Shaping a minibinder for a TF-B3 domain-containing protein

The starting design is a helical minibinder of 94 residues that rests its second and third helices against the target, a TF-B3 domain-containing protein from Stephania. All structures and binding effects described here are model predictions, not experimental findings.

Starting design: QQRITRSEFRERIRRAQSRMESFRSQSSSELAEQLSELYDQFQDFLSYLAASDGDDDDDGDYSEDDYEAFVDVYDEFEDLEEEARRRRRRRRRQ

Target, possibly a single domain of the full protein: MAETNYQGLLGEPDMPNRMRRAIDKLAINDENPTWVGSKKVLGNDSKVRLGRLVLPGESKLDELLRAEEKGRSVYTKMVDGDGEVWELDFNYWPSLKRYVFKREWAKILKKFGVETGWIVQIWCFRSTQNKPCFGVNVVNPLVNQNF

The binder's Phe45, Tyr48, Ala69 and Val73 gather around the target's stretch from Trp93 to Leu96. Around them, the binder's acidic side chains form salt bridges with the target's Lys40, Lys47, Arg52, Arg98 and Lys102. Each design below is made from, and compared with, the best one so far, called the reference.

Q: What happens with Asp72Tyr, in the binder's third helix?

A: Computed binding stays about level, and the starting design remains the reference. Asp72 forms a salt bridge with target Arg52, hydrogen-bonds to Asn44 and touches Trp93. Tyrosine lies against all of these and target Val54, and hydrogen-bonds to target Asp45, while binder Glu68 takes over the bridge to Arg52. The gains and losses may simply cancel.

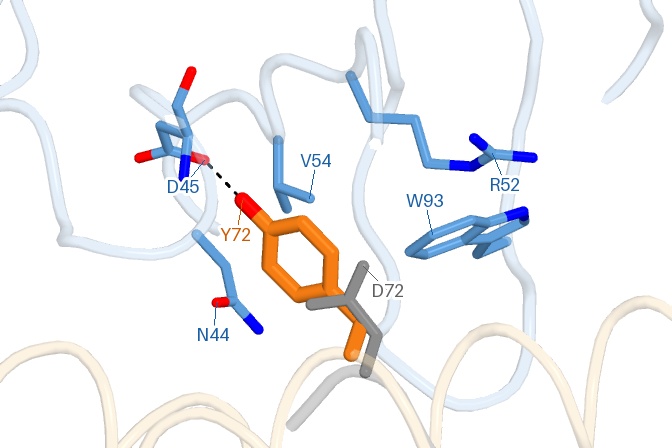
Asp72Tyr is shown with the old side chain in gray, the new one in orange, and target Asn44, Asp45, Arg52, Val54 and Trp93 in blue. The close-ups each come from a single predicted structure, whose polar contacts are dashed; some don't hold up in repeat predictions, and the text doesn't count them.

Q: How about Asp44Trp together with Tyr48Thr, in the second helix?

A: The pair is predicted to destabilize the complex greatly and is dropped. In the reference, Asp44 lies against target Leu96 and Lys97 and pairs with Arg98, while binder Tyr48 covers target Pro94 and Ser95. The new design cannot be placed reliably on the target, so its contacts are unknown. Losing the charge pair, the aromatic cover or both could be responsible.

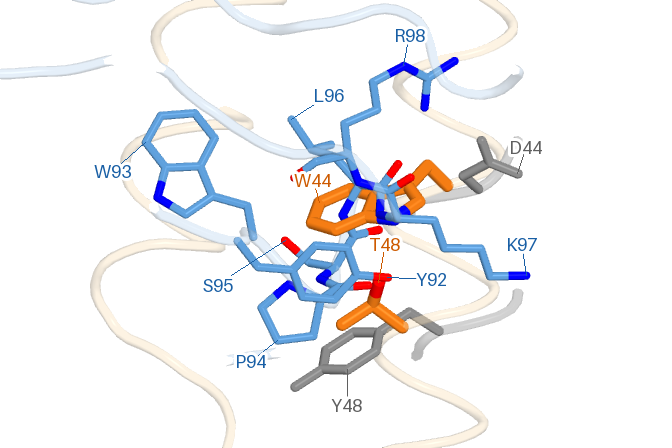
Asp44Trp and Tyr48Thr are overlaid on the reference pose, beside target residues Tyr92 through Arg98.

Q: And if the same positions take Asp44Phe and Tyr48Ser?

A: Computed binding again goes far down, and neither change is kept. No dependable pose emerges. Both paired designs replace an acid next to target Arg98 with an uncharged ring and shrink binder residue 48. That suggests at least one original side chain matters, without telling us which.

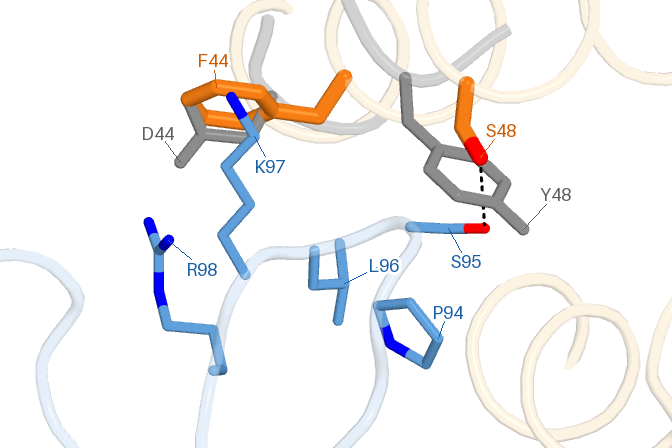
Asp44Phe and Tyr48Ser appear with target Pro94, Ser95, Leu96, Lys97 and Arg98.

Q: What does Gln17Met do, in the first helix?

A: It is predicted to stabilize the complex, and this design becomes the reference. Neither glutamine nor methionine makes lasting contact with the target, so the contacts do not explain the gain. Methionine suits helices and might support the binder's own fold, but that is conjecture.

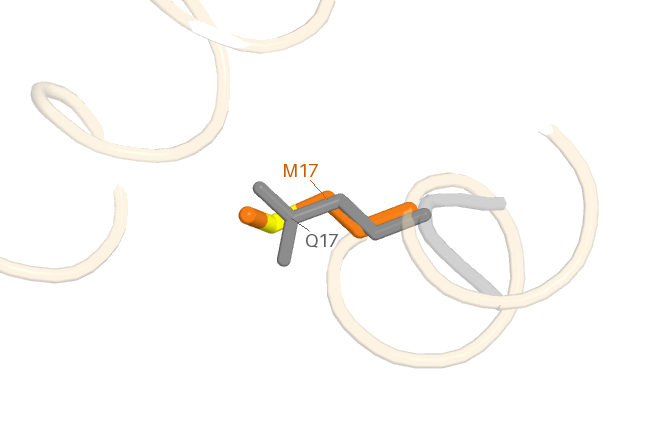
Gln17Met is shown with no target residue near enough to be drawn.

Q: With Met17 in place, how does Asp72Tyr fare?

A: Computed binding goes down, so Asp72 stays. Much as before, tyrosine spreads over target Asn44, Arg52, Val54 and Trp93, and binder Glu68 picks up the salt bridge to Arg52. The tyrosine now hydrogen-bonds to the backbone of target Asp45 as well as its side chain. These contacts do not show why the outcome differs this time, but in neither setting does touching more of the target bring a predicted gain.

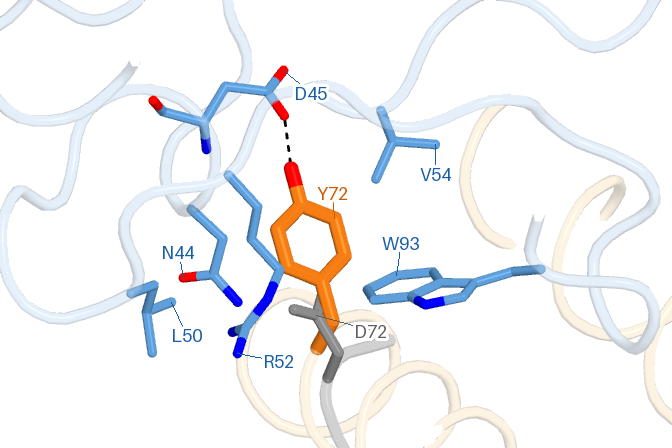
Asp72Tyr is drawn among target Asn44, Asp45, Leu50, Arg52, Val54 and Trp93.

Q: What follows from Glu76Gln, in the third helix?

A: Computed binding goes up, and Gln76 joins Met17 in the reference. Glutamate touches target Leu42 and Asn44 and hydrogen-bonds to the backbone of Gly43 and Asn44. Glutamine keeps only the contacts with Asn44, and binder Asp72 gains a hydrogen bond to that same residue. The glutamate has no salt bridge, so a neutral amide may serve here at a lower cost for shedding water.

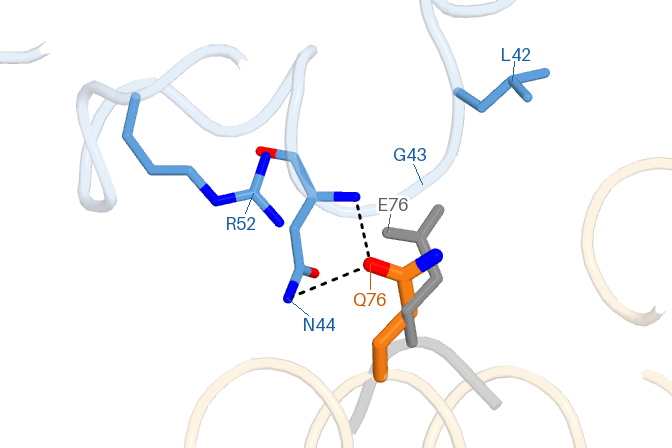
Glu76Gln is seen beside target Leu42, Gly43, Asn44 and Arg52.

Q: Suppose one aromatic residue replaces another in the second helix, with Phe45Trp?

A: This change is predicted to destabilize the complex severely, and Phe45 is retained. Both rings rest against target Ser95 and Leu96, but with tryptophan the hydrogen bond between the binder's backbone and that of Ser95 disappears. The larger ring plausibly holds the chains apart where they need to come close.

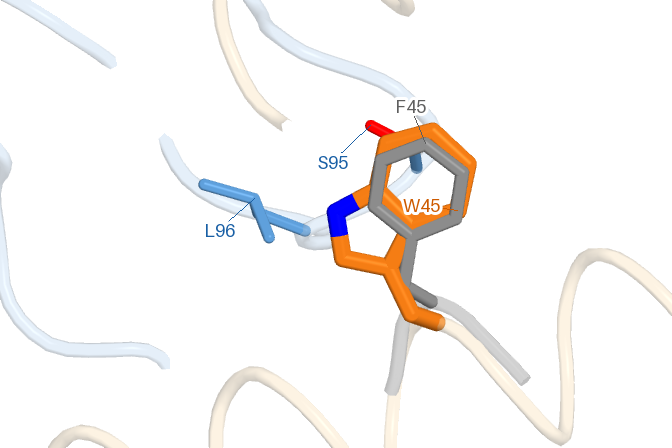
Phe45Trp is shown next to target Ser95 and Leu96.

Q: What about Asp40Tyr with Gln41Trp, neighbors in the second helix?

A: Computed binding goes down sharply, leaving the reference as it is. Gln41 lies against target Arg98, which binder Asp40 only grazes. The new design has no trustworthy placement. The bulky rings may crowd this area, or removing an acid may lessen attraction to a basic surface, and the two changes cannot be judged separately.

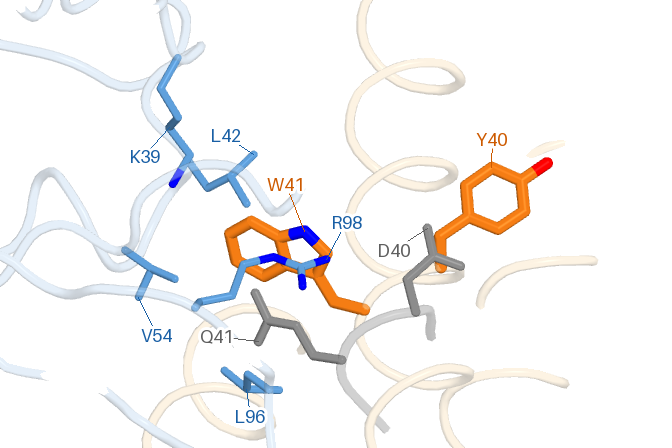
Asp40Tyr and Gln41Trp appear with target Lys39, Leu42, Val54, Leu96 and Arg98.

Q: Where does Glu37Asp, also in the second helix, take the design?

A: Computed binding is essentially unchanged, and the reference keeps Glu37. The shorter aspartate still touches target Leu42 but gives up the salt bridge to Arg98. That bridge seems dispensable, perhaps because binder Asp44 also pairs with the same arginine.

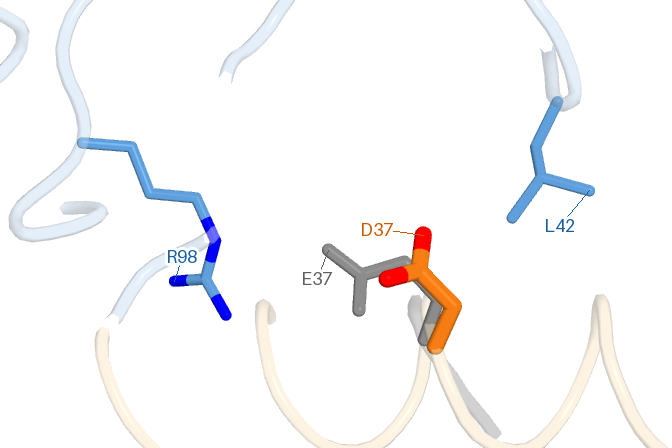
Glu37Asp is drawn with target Leu42 and Arg98.

Q: What is the effect of Ala69Pro, in the third helix?

A: It is predicted to destabilize the complex and is set aside. Proline touches target Trp93 and Leu96 as alanine does, but binder Asp72 loses a hydrogen bond to target Asn44. Proline adds bulk and lacks the backbone hydrogen that a helix uses, so it may disturb the fit of the next turn.

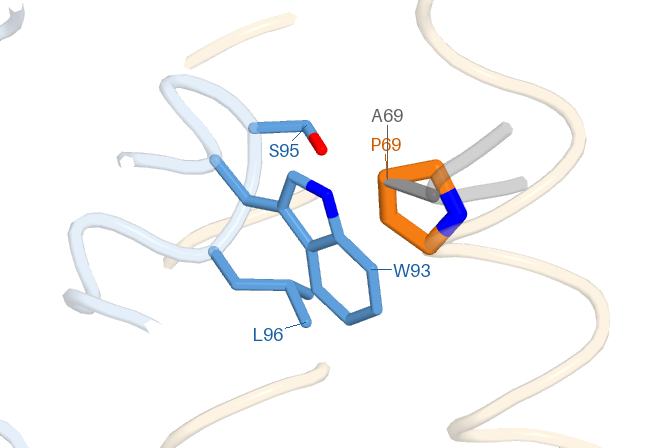
Ala69Pro is shown beside target Trp93, Ser95 and Leu96.

Q: Back in the second helix, what does Gln41Arg do alone?

A: Computed binding goes down steeply, and the change is not carried forward. Glutamine sits against target Arg98, whereas the arginine design finds no convincing pose. A likely reason is that it brings a large, positive side chain up to a target residue that is itself positive.

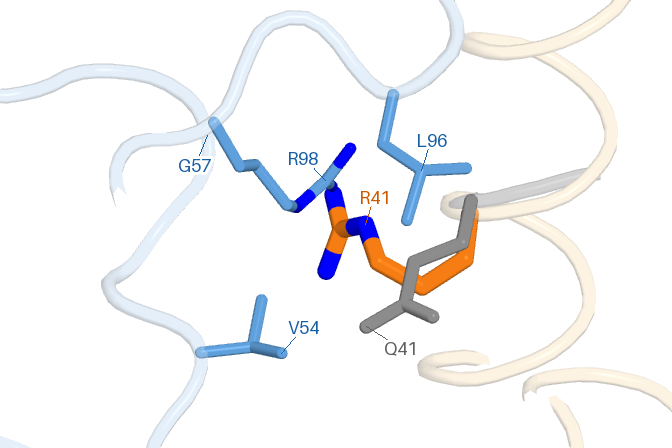
Gln41Arg is overlaid on the reference pose, with target Val54, Gly57, Leu96 and Arg98.

Q: How does the third helix respond to Ala69Ile?

A: The change is predicted to destabilize the complex strongly, so Ala69 stays. Isoleucine still meets target Trp93 and Leu96, but binder Glu68 and Asp72 both lose touch with Trp93, and Glu68 loses its salt bridge to target Lys102. The branched side chain seems to act as a wedge. Together with the proline result, this points to a space suited to a small residue.

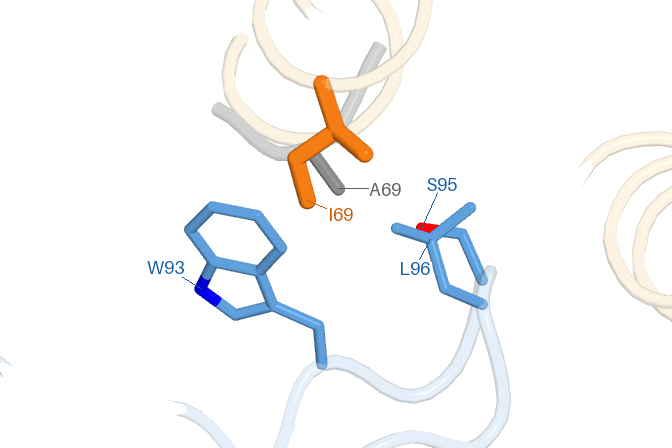
Ala69Ile appears with target Trp93, Ser95 and Leu96.

Q: What comes of combining Ser36Arg and Gln41Met, in the second helix?

A: Together they are predicted to stabilize the complex, and both enter the reference. Binder residue 36 has no persistent target contact before or after. Methionine keeps glutamine's contact with target Arg98 and also reaches Val54 and Leu96, as suits a flexible, nonpolar side chain. The gain comes even though binder Glu37 now lies near the like charge of target Asp45. The added packing is an appealing explanation, but neither change is tested alone, so the credit belongs to the pair.

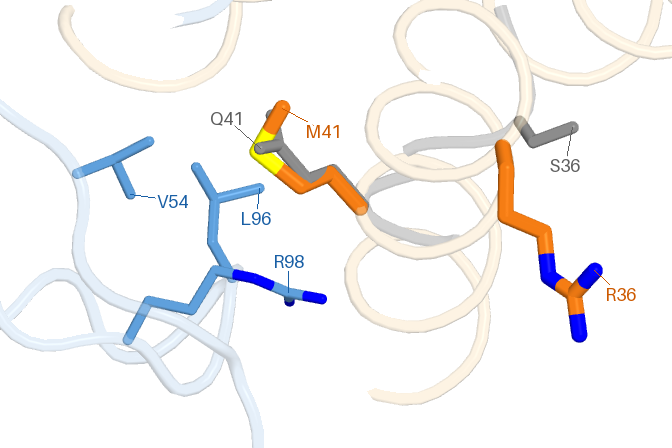
Ser36Arg and Gln41Met are shown with target Val54, Leu96 and Arg98.

Q: And Asp79Glu, farther along the third helix?

A: Computed binding holds roughly steady, and Asp79 remains. Either acid forms a salt bridge with target Lys47. The lysine is flexible and sits in a loop, so it can probably accommodate either length.

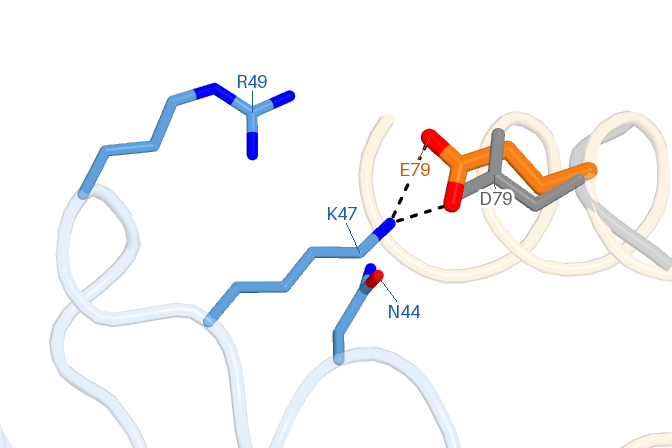
Asp79Glu is drawn near target Asn44, Lys47 and Arg49.

Q: What happens when Asp66Leu and Glu68Gln come together in the third helix?

A: Computed binding goes down by a wide margin, and both are discarded. Asp66 only brushes target Pro94 and Ser95, while binder Glu68 leans on target Trp93 and pairs with Lys102. The new design cannot be positioned with any certainty. Glutamine cannot form that salt bridge, which may explain the drop, although the leucine or the overall loss of negative charge could also contribute.

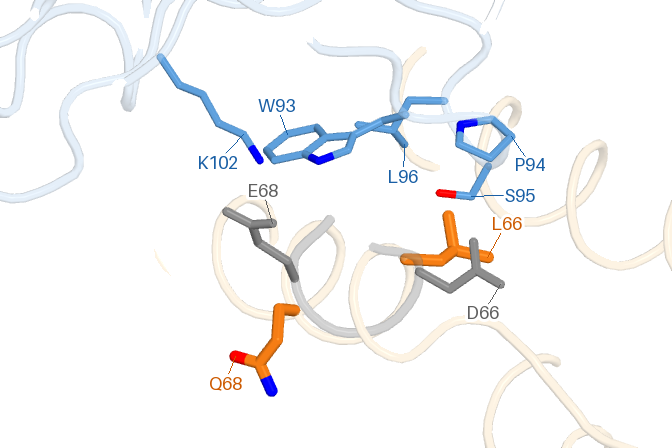
Asp66Leu and Glu68Gln are overlaid on the reference pose, beside target Trp93, Pro94, Ser95, Leu96 and Lys102.

The best design overall carries Gln17Met, Ser36Arg, Gln41Met and Glu76Gln. Its computed binding is far above that of the starting design, and its interface is predicted with confidence.

Final design: QQRITRSEFRERIRRAMSRMESFRSQSSSELAEQLRELYDMFQDFLSYLAASDGDDDDDGDYSEDDYEAFVDVYDQFEDLEEEARRRRRRRRRQ

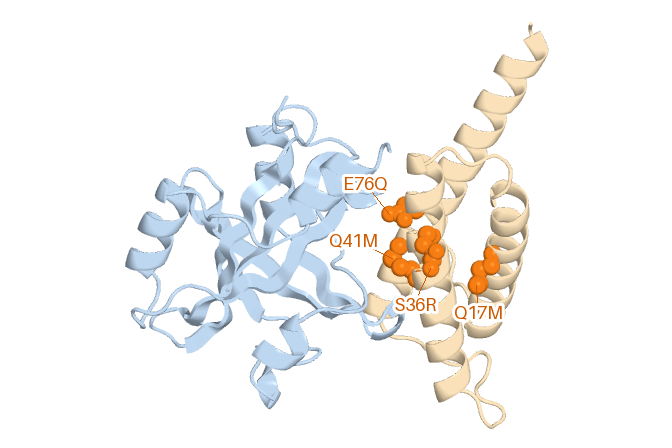
The whole final complex is shown with the target in pale blue, the binder in pale orange, and the side chains that differ from the start as orange spheres.

So what does this target want from a binder? The predictions favor a close fit around its Trp93, Pro94, Ser95 and Leu96. On the binder, that means phenylalanine at 45 and a small alanine at 69, with Tyr48 and Val73 completing the packing. Flexible, nonpolar Met41 extends this patch to target Val54 and is favored in company with Arg36. Met17 is also favored, though it lies away from the interface.

Around that center, the predictions favor acids facing the target's basic residues. In the final design, binder Asp44 pairs with target Arg98, binder Glu68 with target Lys102, and binder Asp72 with target Arg52. The binder's Glu33, Glu37, Asp75 and Asp79 add further salt bridges, and either acid serves at 37 and 79. At binder position 76, which meets the target's backbone at Asn44, neutral glutamine is preferred to glutamate.

The predictions argue against a larger ring at binder position 45, proline or isoleucine at 69, arginine at 41 and tyrosine at 72. They also disfavor the paired changes at 44 and 48, at 40 and 41, and at 66 and 68, each of which removes negative charge from a binder facing a positively charged site.